Edits to a nanobody directed at an Nlp family transcriptional regulator

A lone cysteine, set in a helix, marked the site examined on the target, an Nlp family transcriptional regulator from Pseudomonadota (possibly one domain of it). Nothing here was measured; all structures and outcomes were computed.

Target sequence: MRVDRVRHEQIKCALRIAGTNFSNVAAELGIKPSSVSEVSLGTSRSRRVEHALATALSTPVETLFADRYGDQNDLET

Starting nanobody (VHH) sequence: EVQLVESGGRLVRTGGSLRLSCAASGFTLSDHNFGWFRQAPGKEREVVAAIRRTGPTTTHASFVKGRFTISRDNAKNTVYLQMNSLKPEDTAVYYCAAYHVPEGKSGDIKVYWGQGTQVTVSS

Structure prediction before any mutation:
Amino acid sequence: MRVDRVRHEQIKCALRIAGTNFSNVAAELGIKPSSVSEVSLGTSRSRRVEHALATALSTPVETLFADRYGDQNDLET
Amino acid sequence: EVQLVESGGRLVRTGGSLRLSCAASGFTLSDHNFGWFRQAPGKEREVVAAIRRTGPTTTHASFVKGRFTISRDNAKNTVYLQMNSLKPEDTAVYYCAAYHVPEGKSGDIKVYWGQGTQVTVSS
């Protein structure tokens, strides 16, 4: 599992363009904003959070997190 | 080669209307989500309105309260912000921004910003 600060900053910016933010995503899931930020950055994994971020950005989760999902070789939970 | 170019900003009187345009080149508008932002002197840039890549879904900040409407014309590759009932506090540089998530191993997000267009609303 790798930290990707570039993608993390891009996700933050894209959420703003989509009219939302980490805090809104976190509120929908009933968790802390820091938990969403950690999953975005890559210091933590959560399928719930990853799907929520992808939904907020109107993109498939396997497209947003291609290194974590999709047709890649990694095992995903 | 990818560019967003805003236009239409000018001086208007309180209560007036403007339509801002954001012309996109180097990509297809229907593949991207778009937002309008504004930044007044000494303030942080804030989202004004957003429109999704798919569907008719739009969002607007509460401070515009039905005065502004975001729209797009995919045939012209252009996004618009219709601004009505303008107030002096709407004075700002207005930016359009776009993003999409291209297919790829890292899922790189591409974010693009225009250079901005000045809107000034006089008393």

Residues were numbered sequentially along each chain, not by an antibody scheme. Each mutant was made from, and compared with, the best design so far, called the parent. The starting binder could not be placed reliably on the target.

1. Provided Y to W at position 99 of CDR3 was present, the binder's hold was predicted to loosen. Neither parent nor mutant had a dependable pose, so contacts could not explain the result. Y99 was kept.

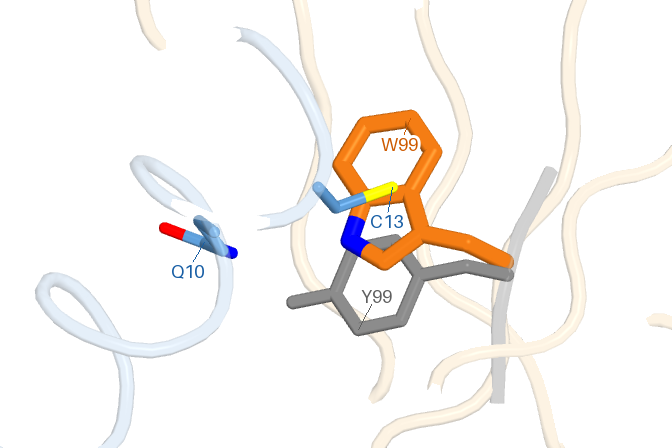
Y to W at position 99, with the parent laid onto the mutant's pose, the old side chain gray, the new one orange and target Q10 and C13 blue. Dashes in these pictures mark polar contacts in a single prediction; the discussion ignores those that don't recur across predictions.

2. Once I to K at position 109 of CDR3 was in the sequence, predicted affinity was lower. A branched hydrocarbon had become a long, charged side chain, but with both poses uncertain, its surroundings were unknown. I109 was kept.

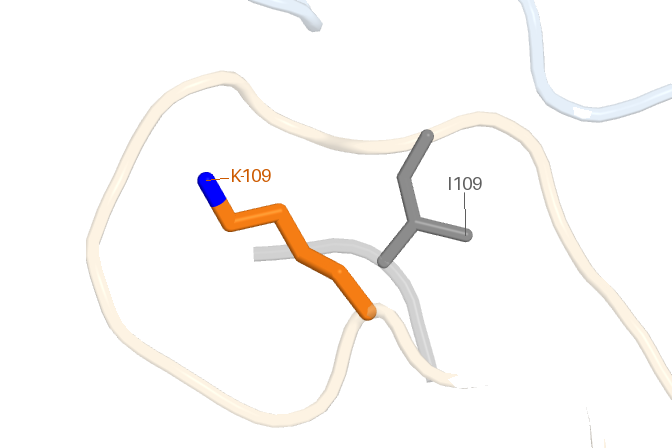
I to K at position 109, with the parent laid onto the mutant's pose and no target residue near enough to draw.

3. Computed affinity following G to M at position 35 of CDR1 turned out lower. The edit added bulk where there had been no side chain, although neither complex was defined well enough to show a cause. The parent stood.

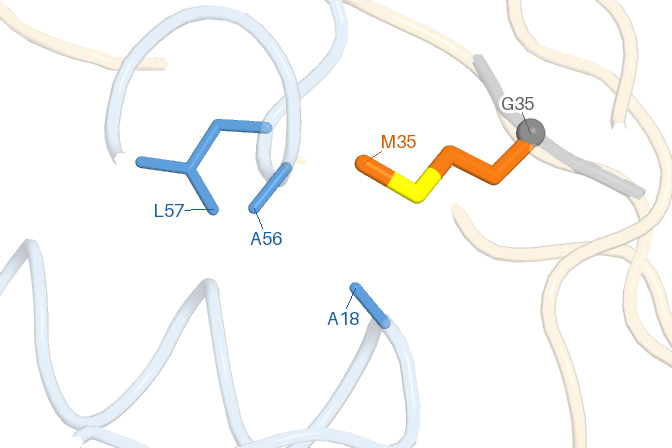
G to M at position 35 with target A18, A56 and L57, the parent laid onto the mutant's pose.

4. For the mutant with D to T at position 108 and V to I at position 111, both in CDR3, the predicted strength of binding grew. A credible pose emerged, in which binder I111 rested against target Q10 and C13 while binder T108 only grazed Q10. Isoleucine's extra carbon may have improved the fit against the helix, but this mutant could not separate that from the loss of a negative charge. Both edits were carried forward.

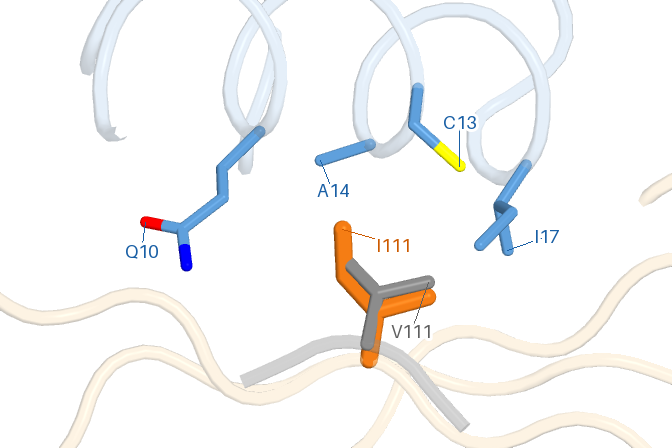
V to I at position 111 with target Q10, C13, A14 and I17.

5. With I returned to V at position 111, the binder's hold was predicted to loosen. The parent's isoleucine had lain against target Q10 and C13, and without it the pose became uncertain again. T108 alone therefore did not sustain the gain, probably because valine was too short to cover this patch. I111 stayed.

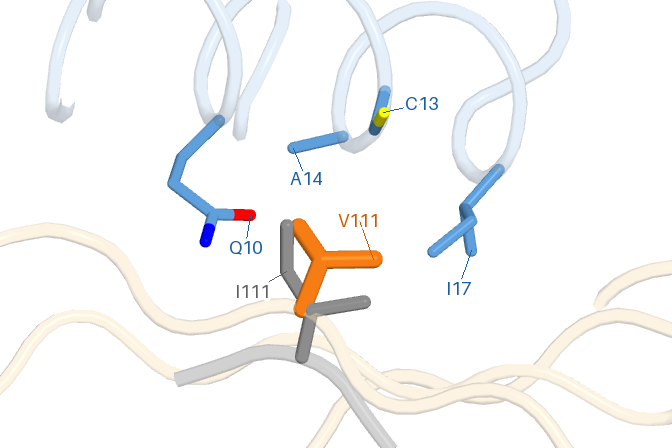
I to V at position 111 with target Q10, C13, A14 and I17.

6. Once Y to L at position 99 and I to L at position 109 were in CDR3, modelled affinity was lower. In the parent, Y99 had covered target A14, I17, A18 and L57 and hydrogen-bonded to the L57 backbone. Binder I109 had contacted target Q10, I11 and L64, with its own backbone hydrogen-bonded to Q10. The mutant had no reliable pose. Leucine lacked tyrosine's ring and hydroxyl and branched differently from isoleucine, so either edit could have spoiled the fit. Neither was kept.

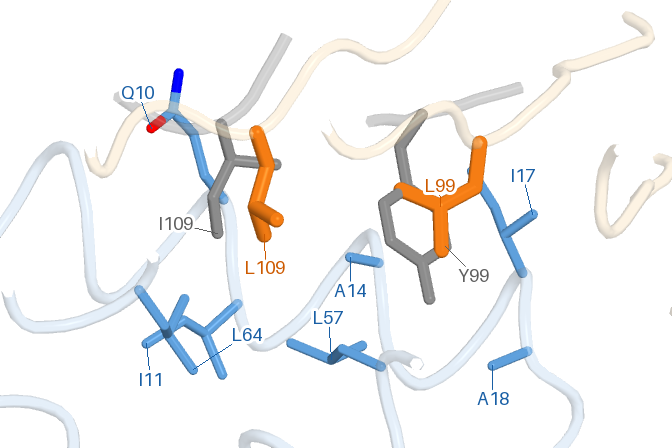
Y to L at position 99 and I to L at position 109 with target Q10, I11, A14, I17, A18, L57 and L64.

7. Predicted affinity following H to E at position 100 of CDR3 turned out much higher. Neither residue touched the target consistently, so direct contacts did not explain the gain. Elsewhere, binder N33 came against target A18, binder R52 gained a hydrogen bond to the A18 backbone, and binder A50 lost touch with A18. Binder I111 exchanged target Q10 for A14. Glutamate may have acted through loop shape or overall charge. This mutant became the parent.

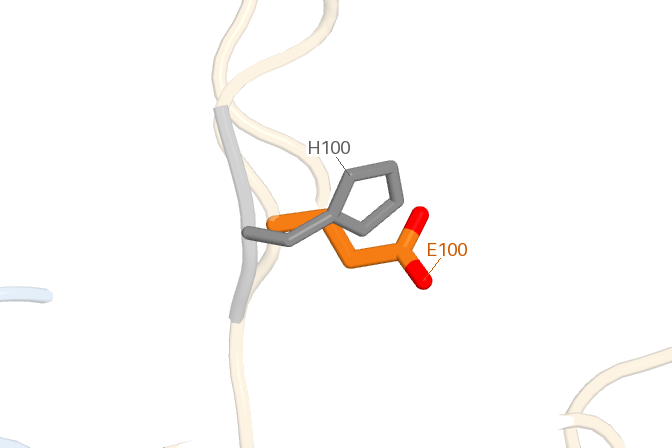
H to E at position 100, with no target residue near enough to draw.

8. For the mutant with G to W at position 104 and I to V at position 111, both in CDR3, computed binding strength shrank sharply. The parent's G104 had skimmed target T63 and A66, and its I111 had sat against target C13 and A14; the mutant could not be placed with confidence. Valine had already been unfavorable in mutant 5, though replacing a flexible glycine may have added to the cost. Both edits were dropped.

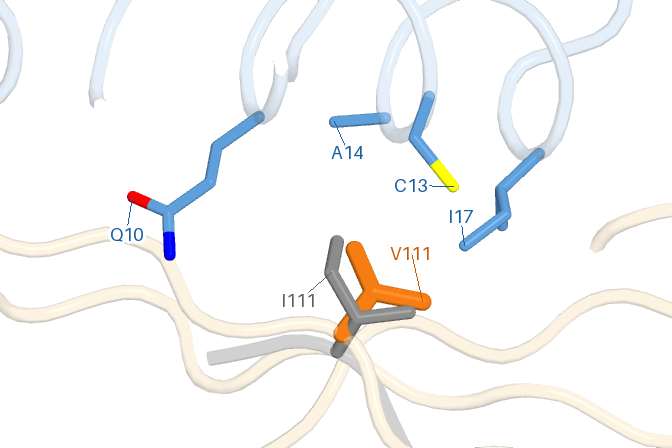
I to V at position 111 with target Q10, C13, A14 and I17.

9. Provided R to Q at position 52 of CDR2 was present, the binder's hold was expected to loosen. Arginine had hydrogen-bonded to target S58 and to the backbones of target A18 and A56. Glutamine kept only the bond to A18, presumably because its shorter side chain, with fewer donors, could not bridge these groups. R52 was retained.

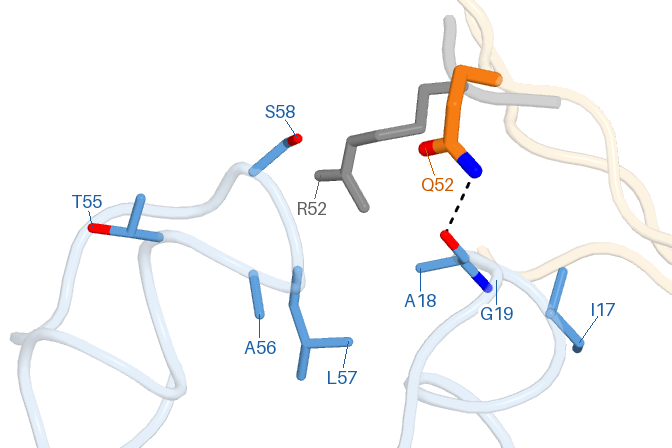
R to Q at position 52 with target residues including A18, A56 and S58.

10. Once G to W at position 35 was in CDR1, predicted affinity was far lower. Glycine had lain just within reach of target I17, and with tryptophan no trustworthy pose remained. Together with the methionine in mutant 3, this suggested little room for bulk, either at the interface or within the nanobody. G35 stayed.

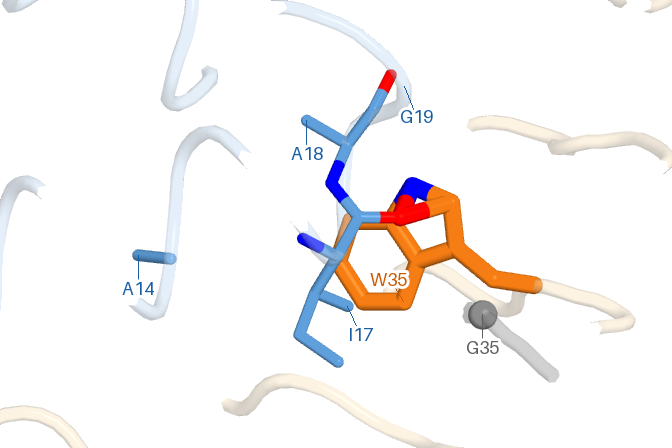
G to W at position 35 with target A14, I17, A18 and G19.

11. Modelled affinity following R to Y at position 52 of CDR2 and I to E at position 111 of CDR3 turned out far lower. The binder no longer had a well-defined placement. Tyrosine was unlikely to reproduce arginine's hydrogen bonds to target A18, A56 and S58, and glutamate brought a charge to where isoleucine had met the nonpolar target residues C13 and A14. The two effects were not separated, and the parent stood.

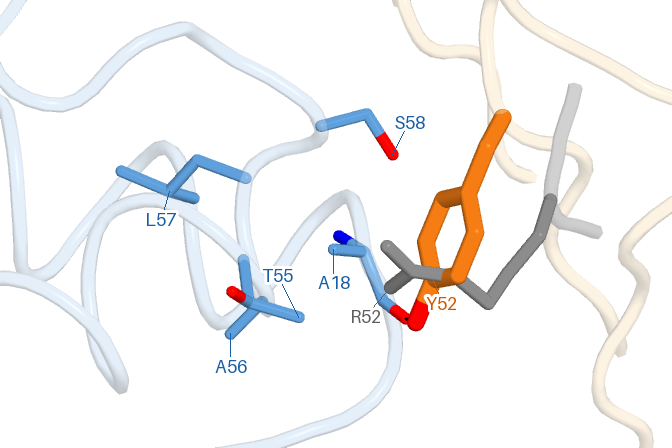
R to Y at position 52 with target A18, T55, A56, L57 and S58.

12. For the mutant with P to K at position 102 of CDR3, the predicted strength of binding grew. Lysine, like proline, only brushed target T63, but binder N33 gained a hydrogen bond to target S58. The benefit was probably indirect, perhaps arising from release of proline's constraint on the loop backbone. The edit was carried forward.

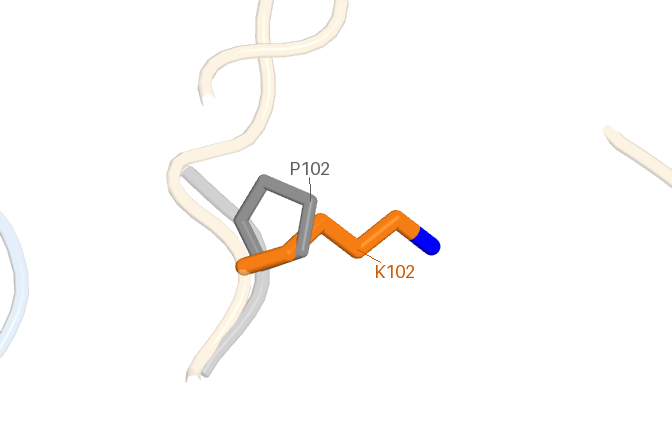
P to K at position 102, with no target residue near enough to draw.

13. With S to W at position 106 of CDR3 present, the binder's grip was predicted to hold about steady. Both residues hydrogen-bonded to target R7 through their own backbone, which likely explained why side-chain size mattered so little. The parent kept S106.

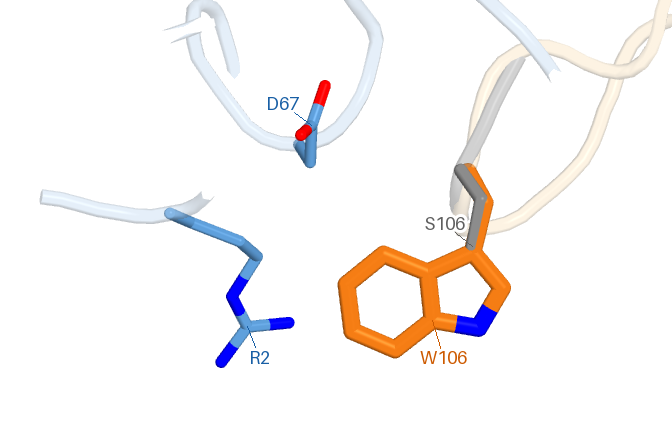
S to W at position 106 with target R2 and D67.

14. Once R to T at position 53 of CDR2 and K to Y at position 105 of CDR3 were in the sequence, computed affinity was essentially unchanged. Binder position 53 went from resting on target S58 to grazing it, and position 105 lost a faint contact with target A66. The backbone of binder R45 gained a hydrogen bond to target R16, while binder T59 lost its packing against target G19. These shifts may have been minor or may have cancelled. Neither edit was adopted.

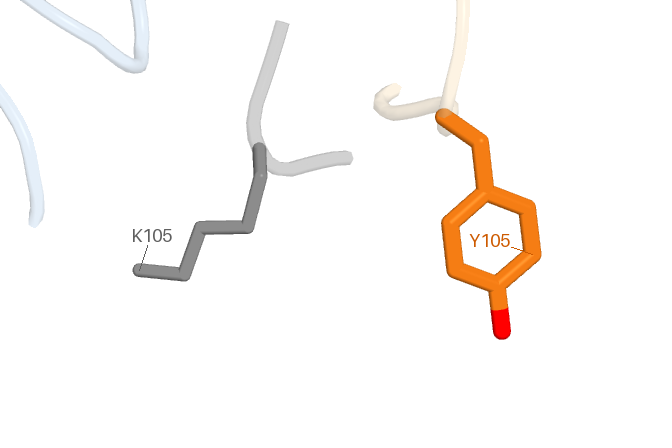
K to Y at position 105, with the parent laid onto the mutant's pose and no target residue near enough to draw.

15. Predicted affinity following A to L at position 98 and K to R at position 102, both in CDR3, turned out about the same. Before and after, position 98 made only glancing contact with target I17, as did position 102 with target T63. Arginine's apparent tolerance fitted the idea that removing proline mattered more than adding lysine, although both replacements were also positively charged. The parent was retained.

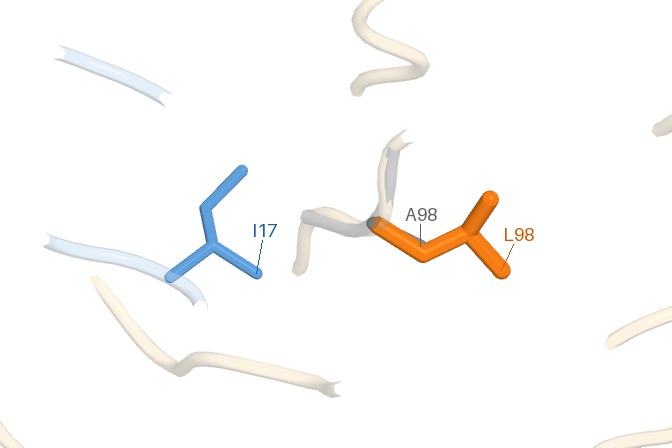
A to L at position 98 with target I17.

16. For the mutant with Y to N at position 99 and V to A at position 101, both in CDR3, modelled binding strength shrank greatly. Asparagine still met target A14 and I17 but lost A18 and L57, including the backbone hydrogen bond. Valine had nestled against target T59, T63 and L64, whereas alanine merely skimmed target L57, S58 and T59. Binder N33 and I111 gained contact with target I17 and Q10, respectively, but target S58 lost its hydrogen bond with N33 and its packing with binder R53. Both smaller side chains plausibly left nonpolar surface uncovered, and neither was kept.

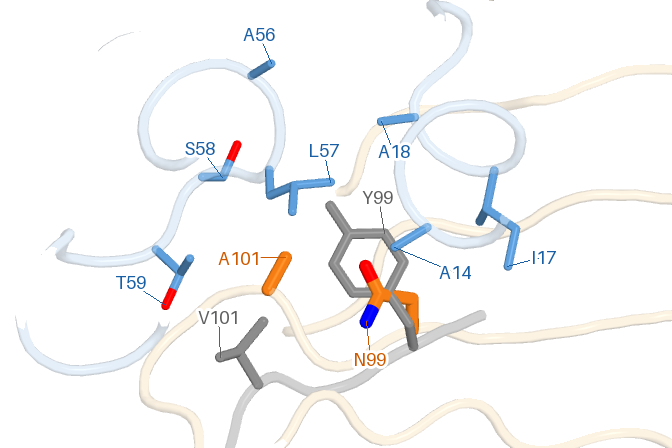
Y to N at position 99 and V to A at position 101 with target residues including A14, I17, A18, L57 and T59.

17. Provided Y to G at position 99 and I to T at position 109 were present in CDR3, the binder's hold was predicted to loosen markedly. No convincing pose remained. Glycine removed the ring that had spanned target A14, I17, A18 and L57, and threonine put a smaller, polar group where isoleucine had met target Q10, I11 and L64. Lost hydrophobic packing at either position could have been responsible. Both edits were discarded.

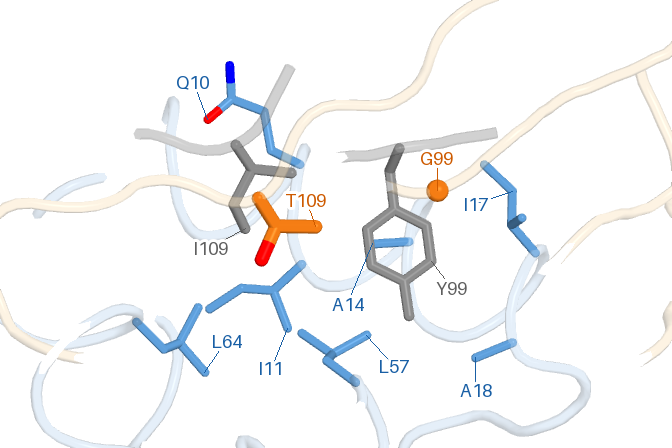
Y to G at position 99 and I to T at position 109 with target Q10, I11, A14, I17, A18, L57 and L64, the mutant laid onto the parent's pose.

The best design overall was mutant 12, which carried H to E at position 100, P to K at position 102, D to T at position 108 and V to I at position 111. It had a confidently modelled interface and was predicted to bind far better than the start.

Final sequence: EVQLVESGGRLVRTGGSLRLSCAASGFTLSDHNFGWFRQAPGKEREVVAAIRRTGPTTTHASFVKGRFTISRDNAKNTVYLQMNSLKPEDTAVYYCAAYEVKEGKSGTIKIYWGQGTQVTVSS

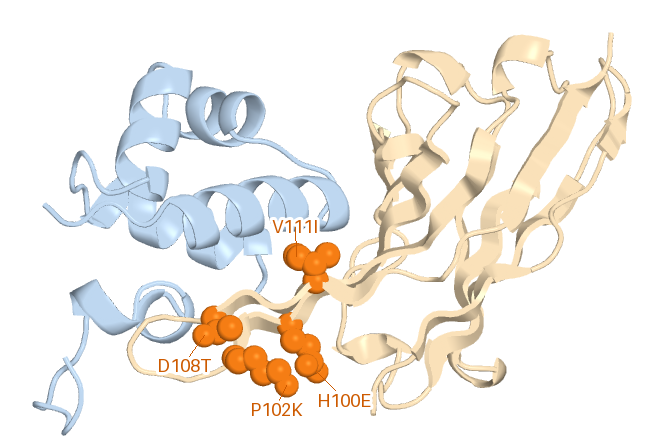
The whole final complex, with the target pale blue, the binder pale orange and side chains differing from the start as orange spheres.

The predictions favored a binder that covered the target's largely nonpolar helical surface with hydrophobic CDR3 side chains. Binder position 111 called for isoleucine against target C13, A14 and I17, and position 99 for tyrosine, reaching from target A14 to the L57 backbone. Binder V101 and I109 both met target L64, though once a pose existed they were edited only alongside position 99. Binder F37, V47, A97 and W113, never varied, extended the packing over target C13, R16 and I17. At the polar edge, the predictions favored a long hydrogen-bond donor, arginine, at binder position 52, joined at target S58 by binder N33. They also preferred glutamate to histidine at position 100 and lysine to proline at position 102, despite little direct contact, while positions 53, 98, 105 and 106 tolerated the edits tried. They disfavored bulk at position 35, glutamine at 52, valine at 111 and lysine at 109, as well as every mutant that replaced binder Y99.